Researcher: The target is a PqqD family protein from Ignavibacteria.
Target sequence: MNRLNKLAVNSEGFIFDPTTGDSYTVNPTGLFIINSLREGKEIDQIAEELSKEFEETPEEISSDISDFITHLNTYNIY
Starting nanobody sequence, the first baseline: QVQLVESGGGLVQPGRSLRLSCAASGYISSSSILAWYRQAPGKQRELVASIIHSYLMIYADSVKGRFTISRDNGKNTVYLQMNSLKPEDTAVYYCNVDDSDYWGQGTQVTVSS

This is the structural model for those sequences.
């Protein structure tokens, strides 16, 4: 259920949804998460990749990504 | 109950800048959704900007490129930097956490020549 493929995303973190006309901005971590999800990566895989750059464990990062996705769904982005 | 105190409003001329602050009295999770709303006389309260989980920012079309929402890392304060202010930005500005029903008194922003 990867609804993020509808979005136009640039390398600066600007995101445009052509179906609603809404736009969003993400920071570099958010951009990585969004692009990884659009590529079909699993949350655990994304968390493992991010754990190489952060002090947090992959399990902590996975939980954070899951919460982020829940919030995106609330705003009809996901 | 989290109480929210907005500050930083004032009377300014068009083209000037203001920075609004919102201090919360209680704990706000890093995963919270923080937002600024505004309400002009005779109008409904509208979303101005939101920051979701510290990764994603949403802005109303009327303020894109002029306003910037931010928060302190792990702290209970959210900010709204308002540049290039226009008379149409005149309103009482409110902050909100997690789309709750709790609203502070707000801070008045008046942009008039």
Every structure and every binding outcome discussed here is computed, not measured.

Researcher: Counting sequentially along each chain, take I33S in CDR1 with I58A in CDR2. Does this pair of replacements render the binder less effective at binding the target?

Modeller: Yes, less effective, by prediction, so the baseline stays. Neither binder has a trustworthy modelled pose, so no contacts can explain the drop. Both replacements shrink an oily side chain, which may cost hydrophobic contact.

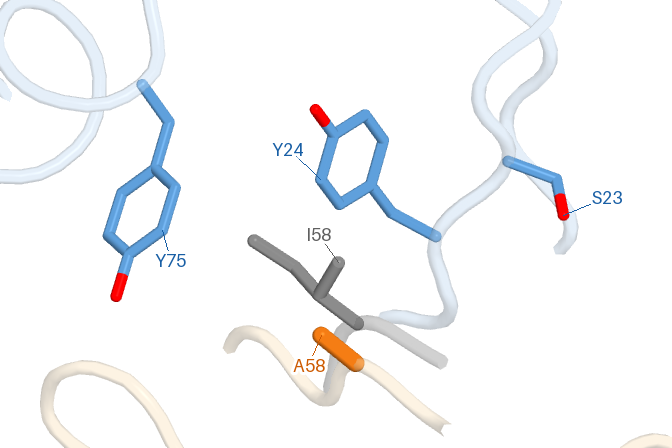
Close-up of I58A near target residues Ser23, Tyr24 and Tyr75, with the old side chain gray, the new one orange and the target's residues blue. Only one of the repeated predictions is pictured each time, with dashes for its possible hydrogen bonds; the discussion ignores those that don't recur across predictions.

Researcher: Next come three CDR2 replacements in the starting binder: L56T, I58Y and Y59L. How should this mutant be ranked against the baseline in binding the target?

Modeller: Below it, the model predicts, and the baseline is kept. Again there is no reliable pose before or after. L56T swaps an oily side chain for a smaller, more polar one, a possible cost, but the three changes can't be separated.

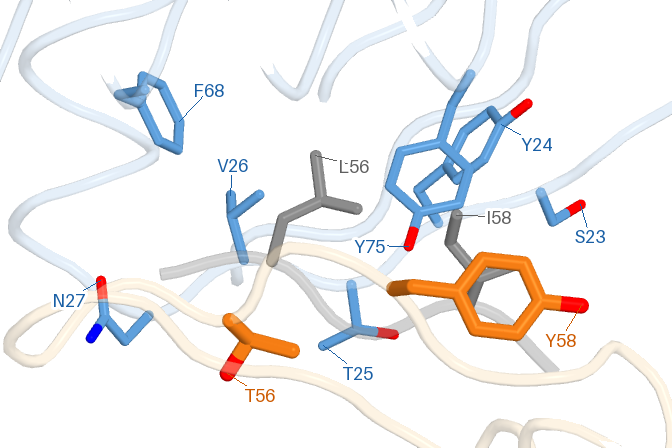
Close-up of L56T and I58Y, with target residues including Tyr24, Val26, Phe68 and Tyr75.

Researcher: Would S31W in CDR1, I52R and Y55F in CDR2, and D99V in CDR3 together make the binder better?

Modeller: Probably not; it looks worse in the predictions, and the baseline is unchanged. With no dependable pose on either side, the contacts can't say which of the four does the harm.

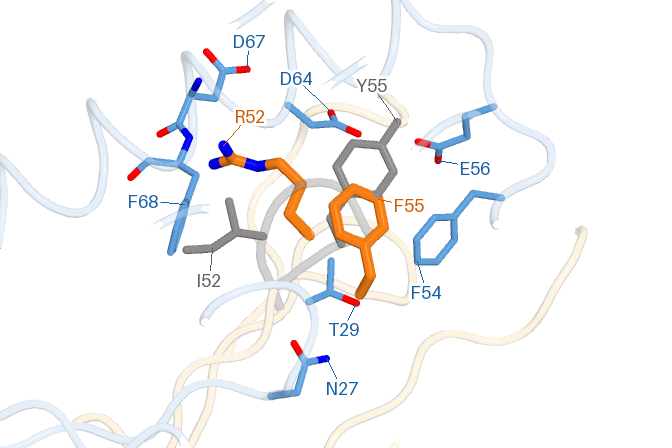
Close-up of Y55F and I52R, with the old binder laid onto the new pose and target residues including Asn27, Asp64 and Phe68.

Researcher: Does the CDR2 pair Y55L and L56N impair binding to the target?

Modeller: No; predicted binding is left about where it was, and the baseline carries on. One replacement removes an aromatic ring and the other introduces a polar side chain, yet no confident contacts show why the sum is neutral.

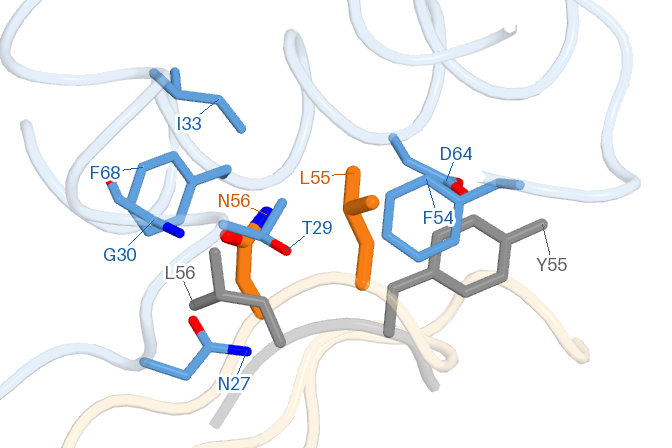
Close-up of Y55L and L56N, with the old binder laid onto the new pose and target residues including Asn27, Ile33 and Phe68.

Researcher: Weaker or stronger: the binder with S30R in CDR1 plus S54N and L56M in CDR2?

Modeller: Much stronger, by prediction, and this mutant becomes the baseline. A confident pose now appears. The binder's Arg30 forms a salt bridge with the target's Asp64, pairing opposite charges. Met56 lies against the target's Tyr24, Val26, Phe68, Leu72, Tyr75 and Ile77, a largely oily patch. Asn54 hydrogen-bonds to the target's Asn27 through its own backbone, not its side chain. The three arrive together, so the credit is shared.

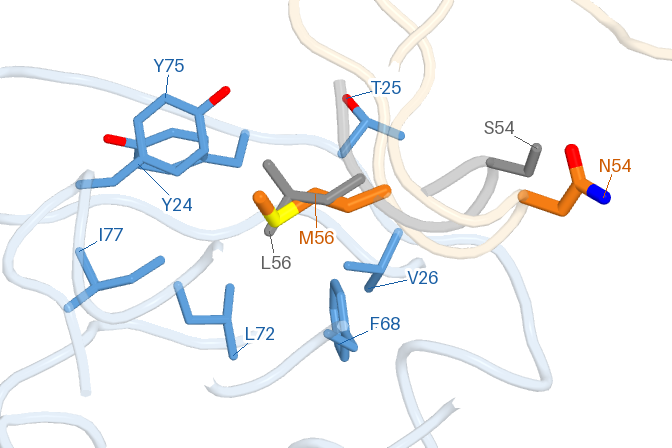
Close-up of L56M and S54N, with target residues including Tyr24, Val26, Phe68 and Tyr75.

Researcher: On that new baseline, would S31F and I33Y in CDR1 with I52V and H53Y in CDR2 be expected to raise or lower binding?

Modeller: Lower it, most likely, and by a lot; the baseline stays. Before, Ser31 touches the target's Asp67, Ile33 touches His71, Ile52 sits against Phe68, His71 and Tyr75, and His53 meets Asp67 and Phe68. Afterwards the confident pose is gone. Three of the replacements bring in large aromatic side chains, which may be too bulky here, though the group can't be untangled.

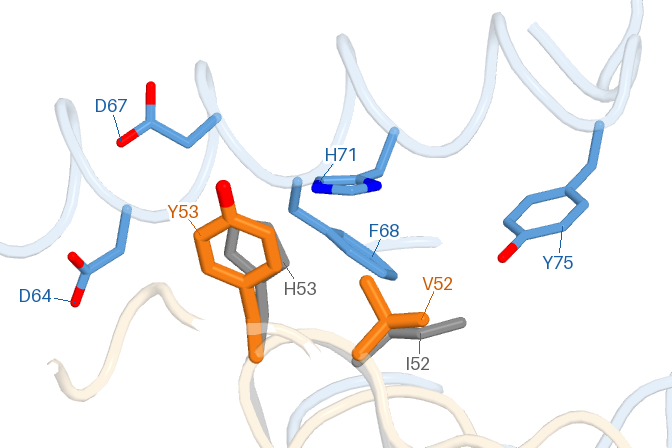
Close-up of H53Y and I52V, with target residues including Asp67, Phe68, His71 and Tyr75.

Researcher: Does combining N54L and Y55F, neighbors in CDR2, render the binder less effective?

Modeller: Yes, less effective in the model, so the baseline is kept. Leu54 retains the backbone hydrogen bond to the target's Asn27 and adds contact with Asp64. Phe55 keeps its backbone pairing with Asn27 and its contacts with Thr29, Gly30, Ile33 and Phe68, also reaching Asp64. Elsewhere, the binder's Ile33 loses the target's His71 and Met56 loses Tyr75. An oily leucine beside an acidic residue may be a poor match, but the pair leaves that unproven.

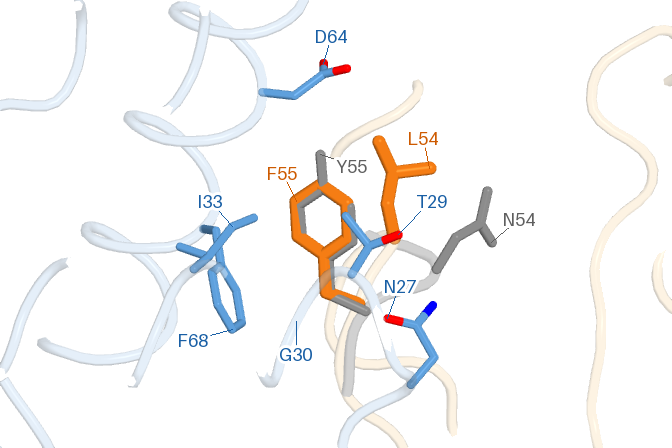
Close-up of Y55F and N54L, with target residues including Asn27, Ile33, Asp64 and Phe68.

Researcher: How should a mutant carrying H53S and Y55R, both in CDR2, be ranked against the baseline?

Modeller: About level with it, by prediction, and the baseline remains. The pose shifts. Ser53 gives up the target's Asp67 and Phe68 for a hydrogen bond to Asp64. Arg55 forms salt bridges with the target's Glu56 and Asp64, and touches its Phe54, but loses the tyrosine's contacts with Thr29, Gly30, Ile33 and Phe68. New charge pairing may offset the lost oily contact.

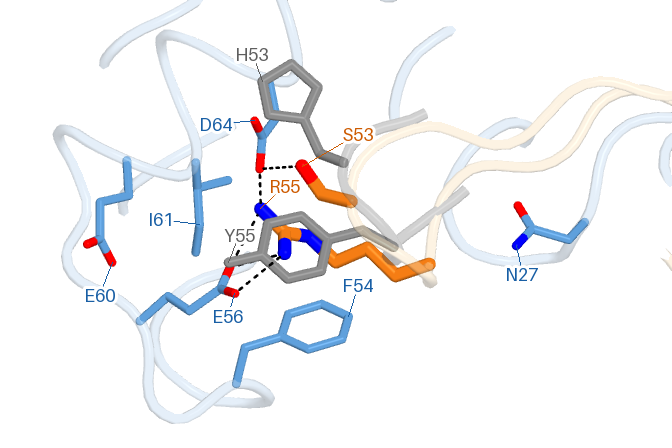
Close-up of Y55R and H53S, with the old binder laid onto the new pose and target residues including Glu56, Glu60 and Asp64.

Researcher: Would R30T with S31W, side by side in CDR1, make the binder better?

Modeller: Probably not; it looks far worse in the predictions, and the baseline holds. Arg30's salt bridge with the target's Asp64 and Ser31's contact with Asp67 both disappear with the confident pose. Threonine has no charge to pair with Asp64, a likely part of the loss, but tryptophan's bulk could matter too.

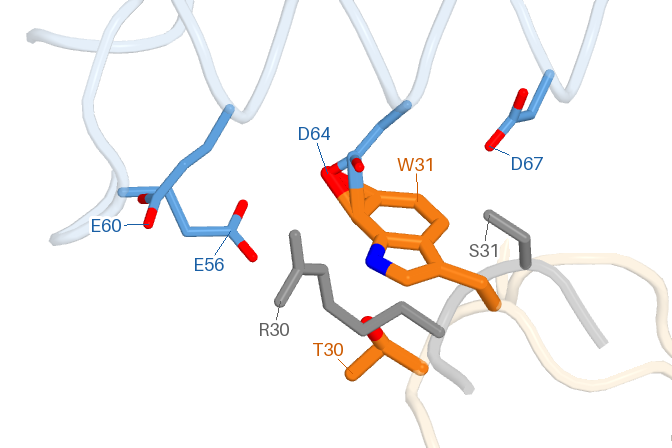
Close-up of S31W and R30T near target residues Glu56, Glu60, Asp64 and Asp67.

Researcher: Now a single CDR2 replacement, M56L. Does it impair binding?

Modeller: Yes, predicted binding is impaired, and the baseline stays. Leu56 still meets the target's Tyr24, Val26 and Phe68, but loses Leu72, Tyr75 and Ile77; the binder's Ile33 picks up Tyr75. Leucine is just as oily but shorter, so it probably fills less of this patch. Here the effect belongs to one position.

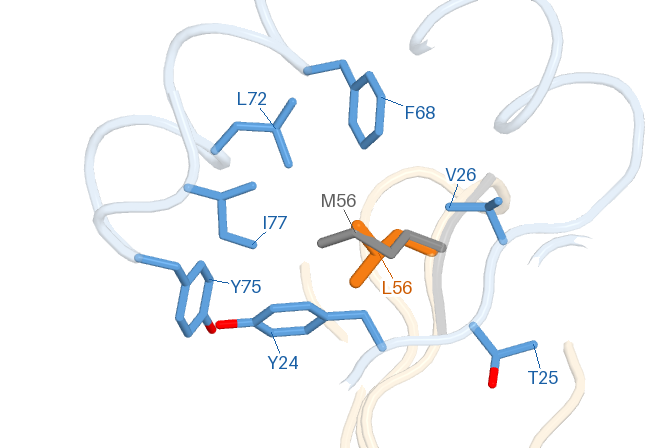
Close-up of M56L, with target residues including Tyr24, Phe68, Leu72, Tyr75 and Ile77.

Researcher: Weaker or stronger: the binder with M56E and M57K in CDR2?

Modeller: Much weaker, according to the model, so the baseline is retained. Met56 gives up its oily patch, and Met57 its backbone pairing with the target's Thr25 and its contacts with Thr25 and Val26; no confident pose survives. Charged side chains are likely a poor match for such surroundings, though the two aren't tested apart.

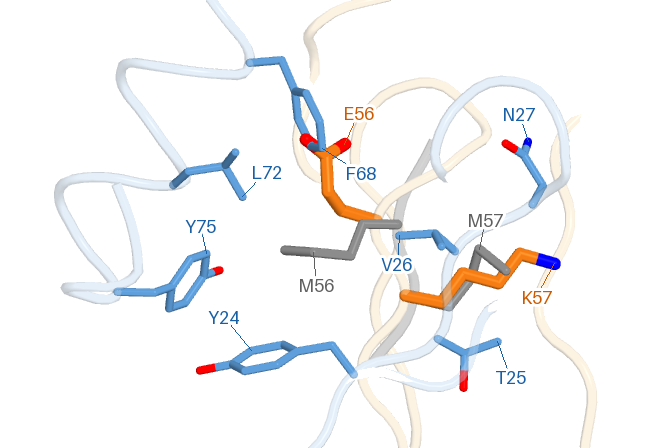
Close-up of M56E and M57K, with the mutant laid onto the earlier design's pose and target residues including Thr25, Val26, Phe68 and Leu72.

Researcher: Relative to the baseline, would S31K alone in CDR1 be expected to raise or lower binding?

Modeller: Lower it, most likely, and the baseline goes on unchanged. Ser31 only touches the target's Asp67, whereas Lys31 forms a salt bridge with it, hydrogen-bonds to Ser63 and touches Asp64. That looks richer on paper, so the contacts don't explain the predicted loss.

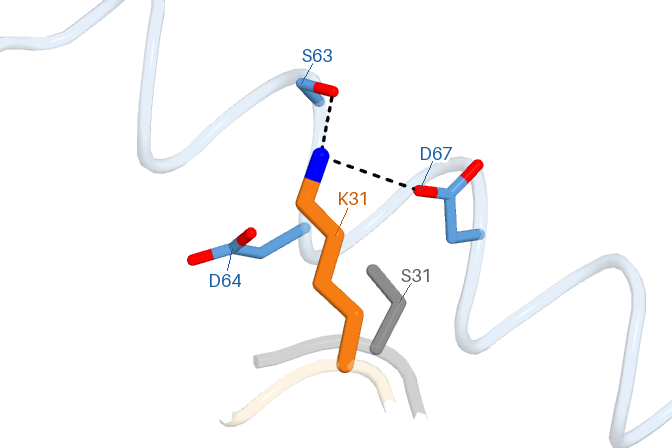
Close-up of S31K near target residues Ser63, Asp64 and Asp67.

Researcher: Does pairing H53Y with M56Y in CDR2 render the binder less effective?

Modeller: Yes, far less effective by prediction; the baseline stays. His53's contacts with the target's Asp67 and Phe68 and Met56's broad oily contact vanish along with the confident pose. Tyrosine is bulkier and more rigid than methionine, so it may not fit the patch at 56, but H53Y could share the blame.

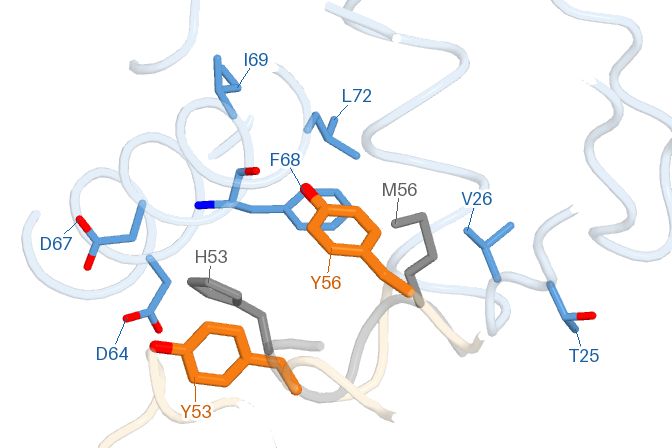
Close-up of M56Y and H53Y, with the mutant laid onto the earlier design's pose and target residues including Val26, Asp67, Phe68 and Leu72.

Researcher: How should the mutant with R30G in CDR1 and N54V in CDR2 be ranked against the baseline?

Modeller: Far below it, the model predicts, so the baseline is kept. Arg30's salt bridge with the target's Asp64 and Asn54's backbone hydrogen bond to Asn27 are both lost, with no confident pose left. Glycine can't replace arginine's charge, a likely contributor, though N54V changes at the same time.

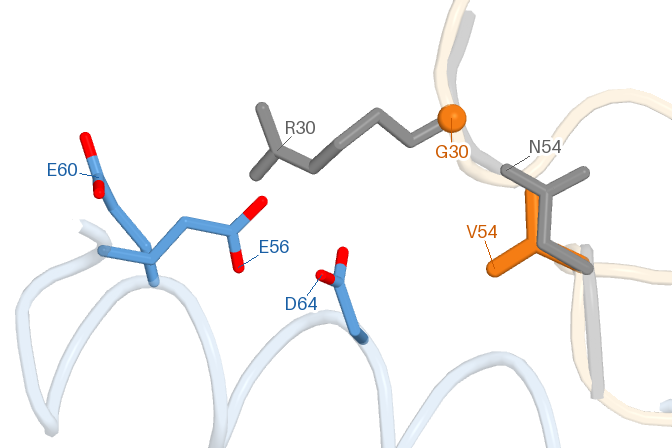
Close-up of R30G and N54V near target residues Glu56, Glu60 and Asp64.

Researcher: Would I33V in CDR1 with I52L, H53Q and Y55W in CDR2 make the binder better?

Modeller: Probably, yes; this mutant is predicted to bind better and becomes the baseline. Val33 still touches the target's His71. Leu52 keeps Phe68 and His71 but loses Tyr75. Gln53 keeps Phe68 and trades Asp67 for a side-chain hydrogen bond to Asp64's backbone, and Trp55 adds Asp64 and Ile65 to the tyrosine's contacts. The larger aromatic surface at 55 may help, but the four share the credit.

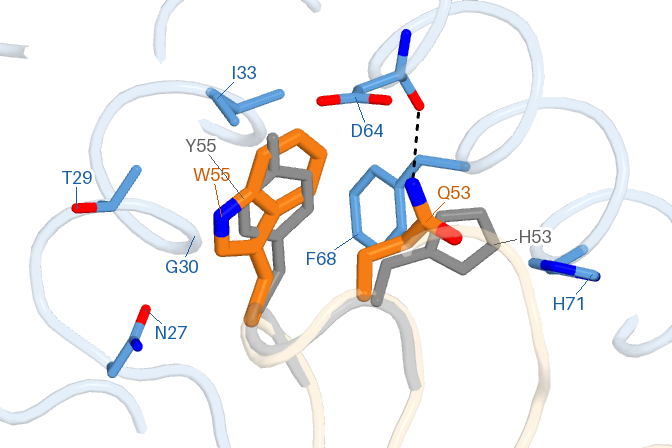
Close-up of Y55W and H53Q, with target residues including Asn27, Ile33, Asp64 and Phe68.

Researcher: From this new baseline, does L52I, a lone CDR2 replacement, impair binding?

Modeller: No, it improves predicted binding, and the mutant becomes the baseline. Ile52 keeps the target's Phe68 and His71 and regains Tyr75, while the binder's Lys64 drops a hydrogen bond to the target's Ser23. The two side chains are equally oily, so the branched shape of isoleucine probably suits this spot better.

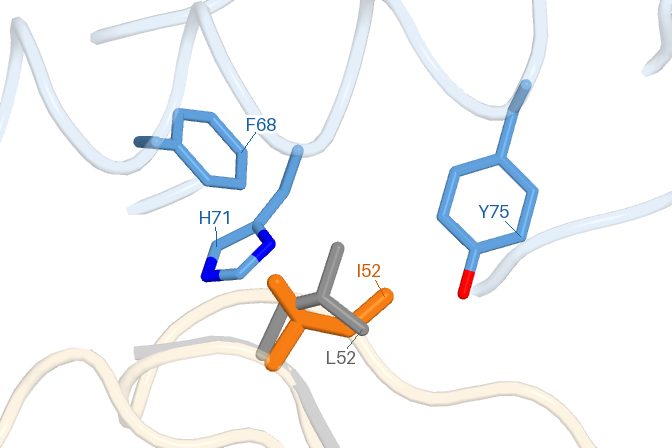
Close-up of L52I near target residues Phe68, His71 and Tyr75.

Researcher: Weaker or stronger: the binder with L34M in CDR1 and W55F in CDR2?

Modeller: Stronger, the predictions say, and it takes over as the baseline. Position 34 has no steady target contact before or after. Phe55 keeps the backbone pairing with the target's Asn27 and contacts with Thr29, Gly30, Ile33, Asp64 and Phe68, losing only Ile65. Gln53 gains contact with Asp67 and a side-chain hydrogen bond to Phe68's backbone. The smaller ring may leave Gln53 better placed, but L34M could contribute.

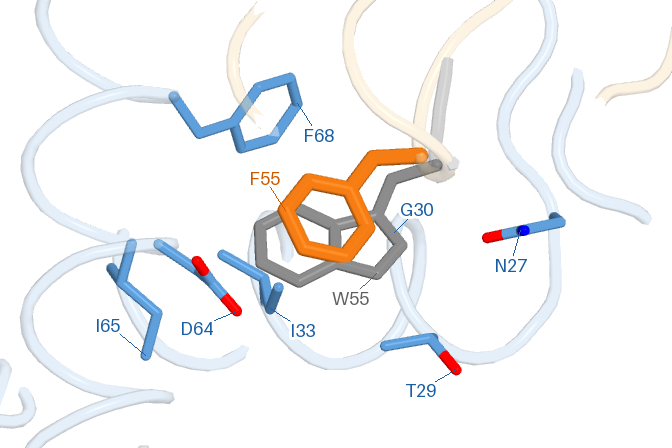
Close-up of W55F, with target residues including Asn27, Ile33, Asp64, Ile65 and Phe68.

Researcher: Which design ends up best overall?

Modeller: That last mutant, predicted to bind far better than the starting nanobody, with a confident modelled interface.
Best design: QVQLVESGGGLVQPGRSLRLSCAASGYISRSSVMAWYRQAPGKQRELVASIIQNFMMIYADSVKGRFTISRDNGKNTVYLQMNSLKPEDTAVYYCNVDDSDYWGQGTQVTVSS

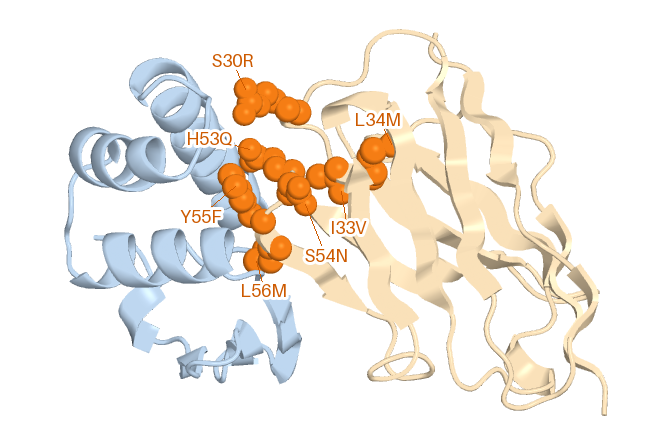
The whole complex, with the target pale blue, the binder pale orange and side chains that differ from the start shown as orange spheres.

Researcher: So what does this target want from a binder?

Modeller: The predictions favor an oily core with charge at its edge, carried mostly by CDR2 with help from CDR1. Position 56 wants a long, flexible, oily side chain against the target's Tyr24, Val26, Phe68 and Leu72. Methionine beats leucine there when tested alone, and the glutamate and tyrosine mutants, each with a partner change, fare far worse. Position 52 favors isoleucine over leucine, against Phe68, His71 and Tyr75.

Position 55 suits an aromatic side chain near the target's Thr29, Gly30, Ile33 and Phe68, though phenylalanine also appears in losing combinations, and arginine with H53S comes out level in a shifted pose. Position 30 favors arginine, facing the target's Glu56 and Asp64; both mutants that lose it collapse, each with a second change. At 53, glutamine does well in company, reaching the backbone of Asp64 and Phe68, while tyrosine appears only in failing groups.

The binder's Ser31 is best left small: lysine alone weakens predicted binding, even with a salt bridge. Asn54 and Met57 contribute backbone hydrogen bonds to the target's Asn27 and Thr25, so changes there call for caution, and Met57 and Ile58 add oily contact. Avoid placing charge in the oily patch, and don't assume an extra contact means tighter predicted binding. Whether any of these designs truly binds remains unknown.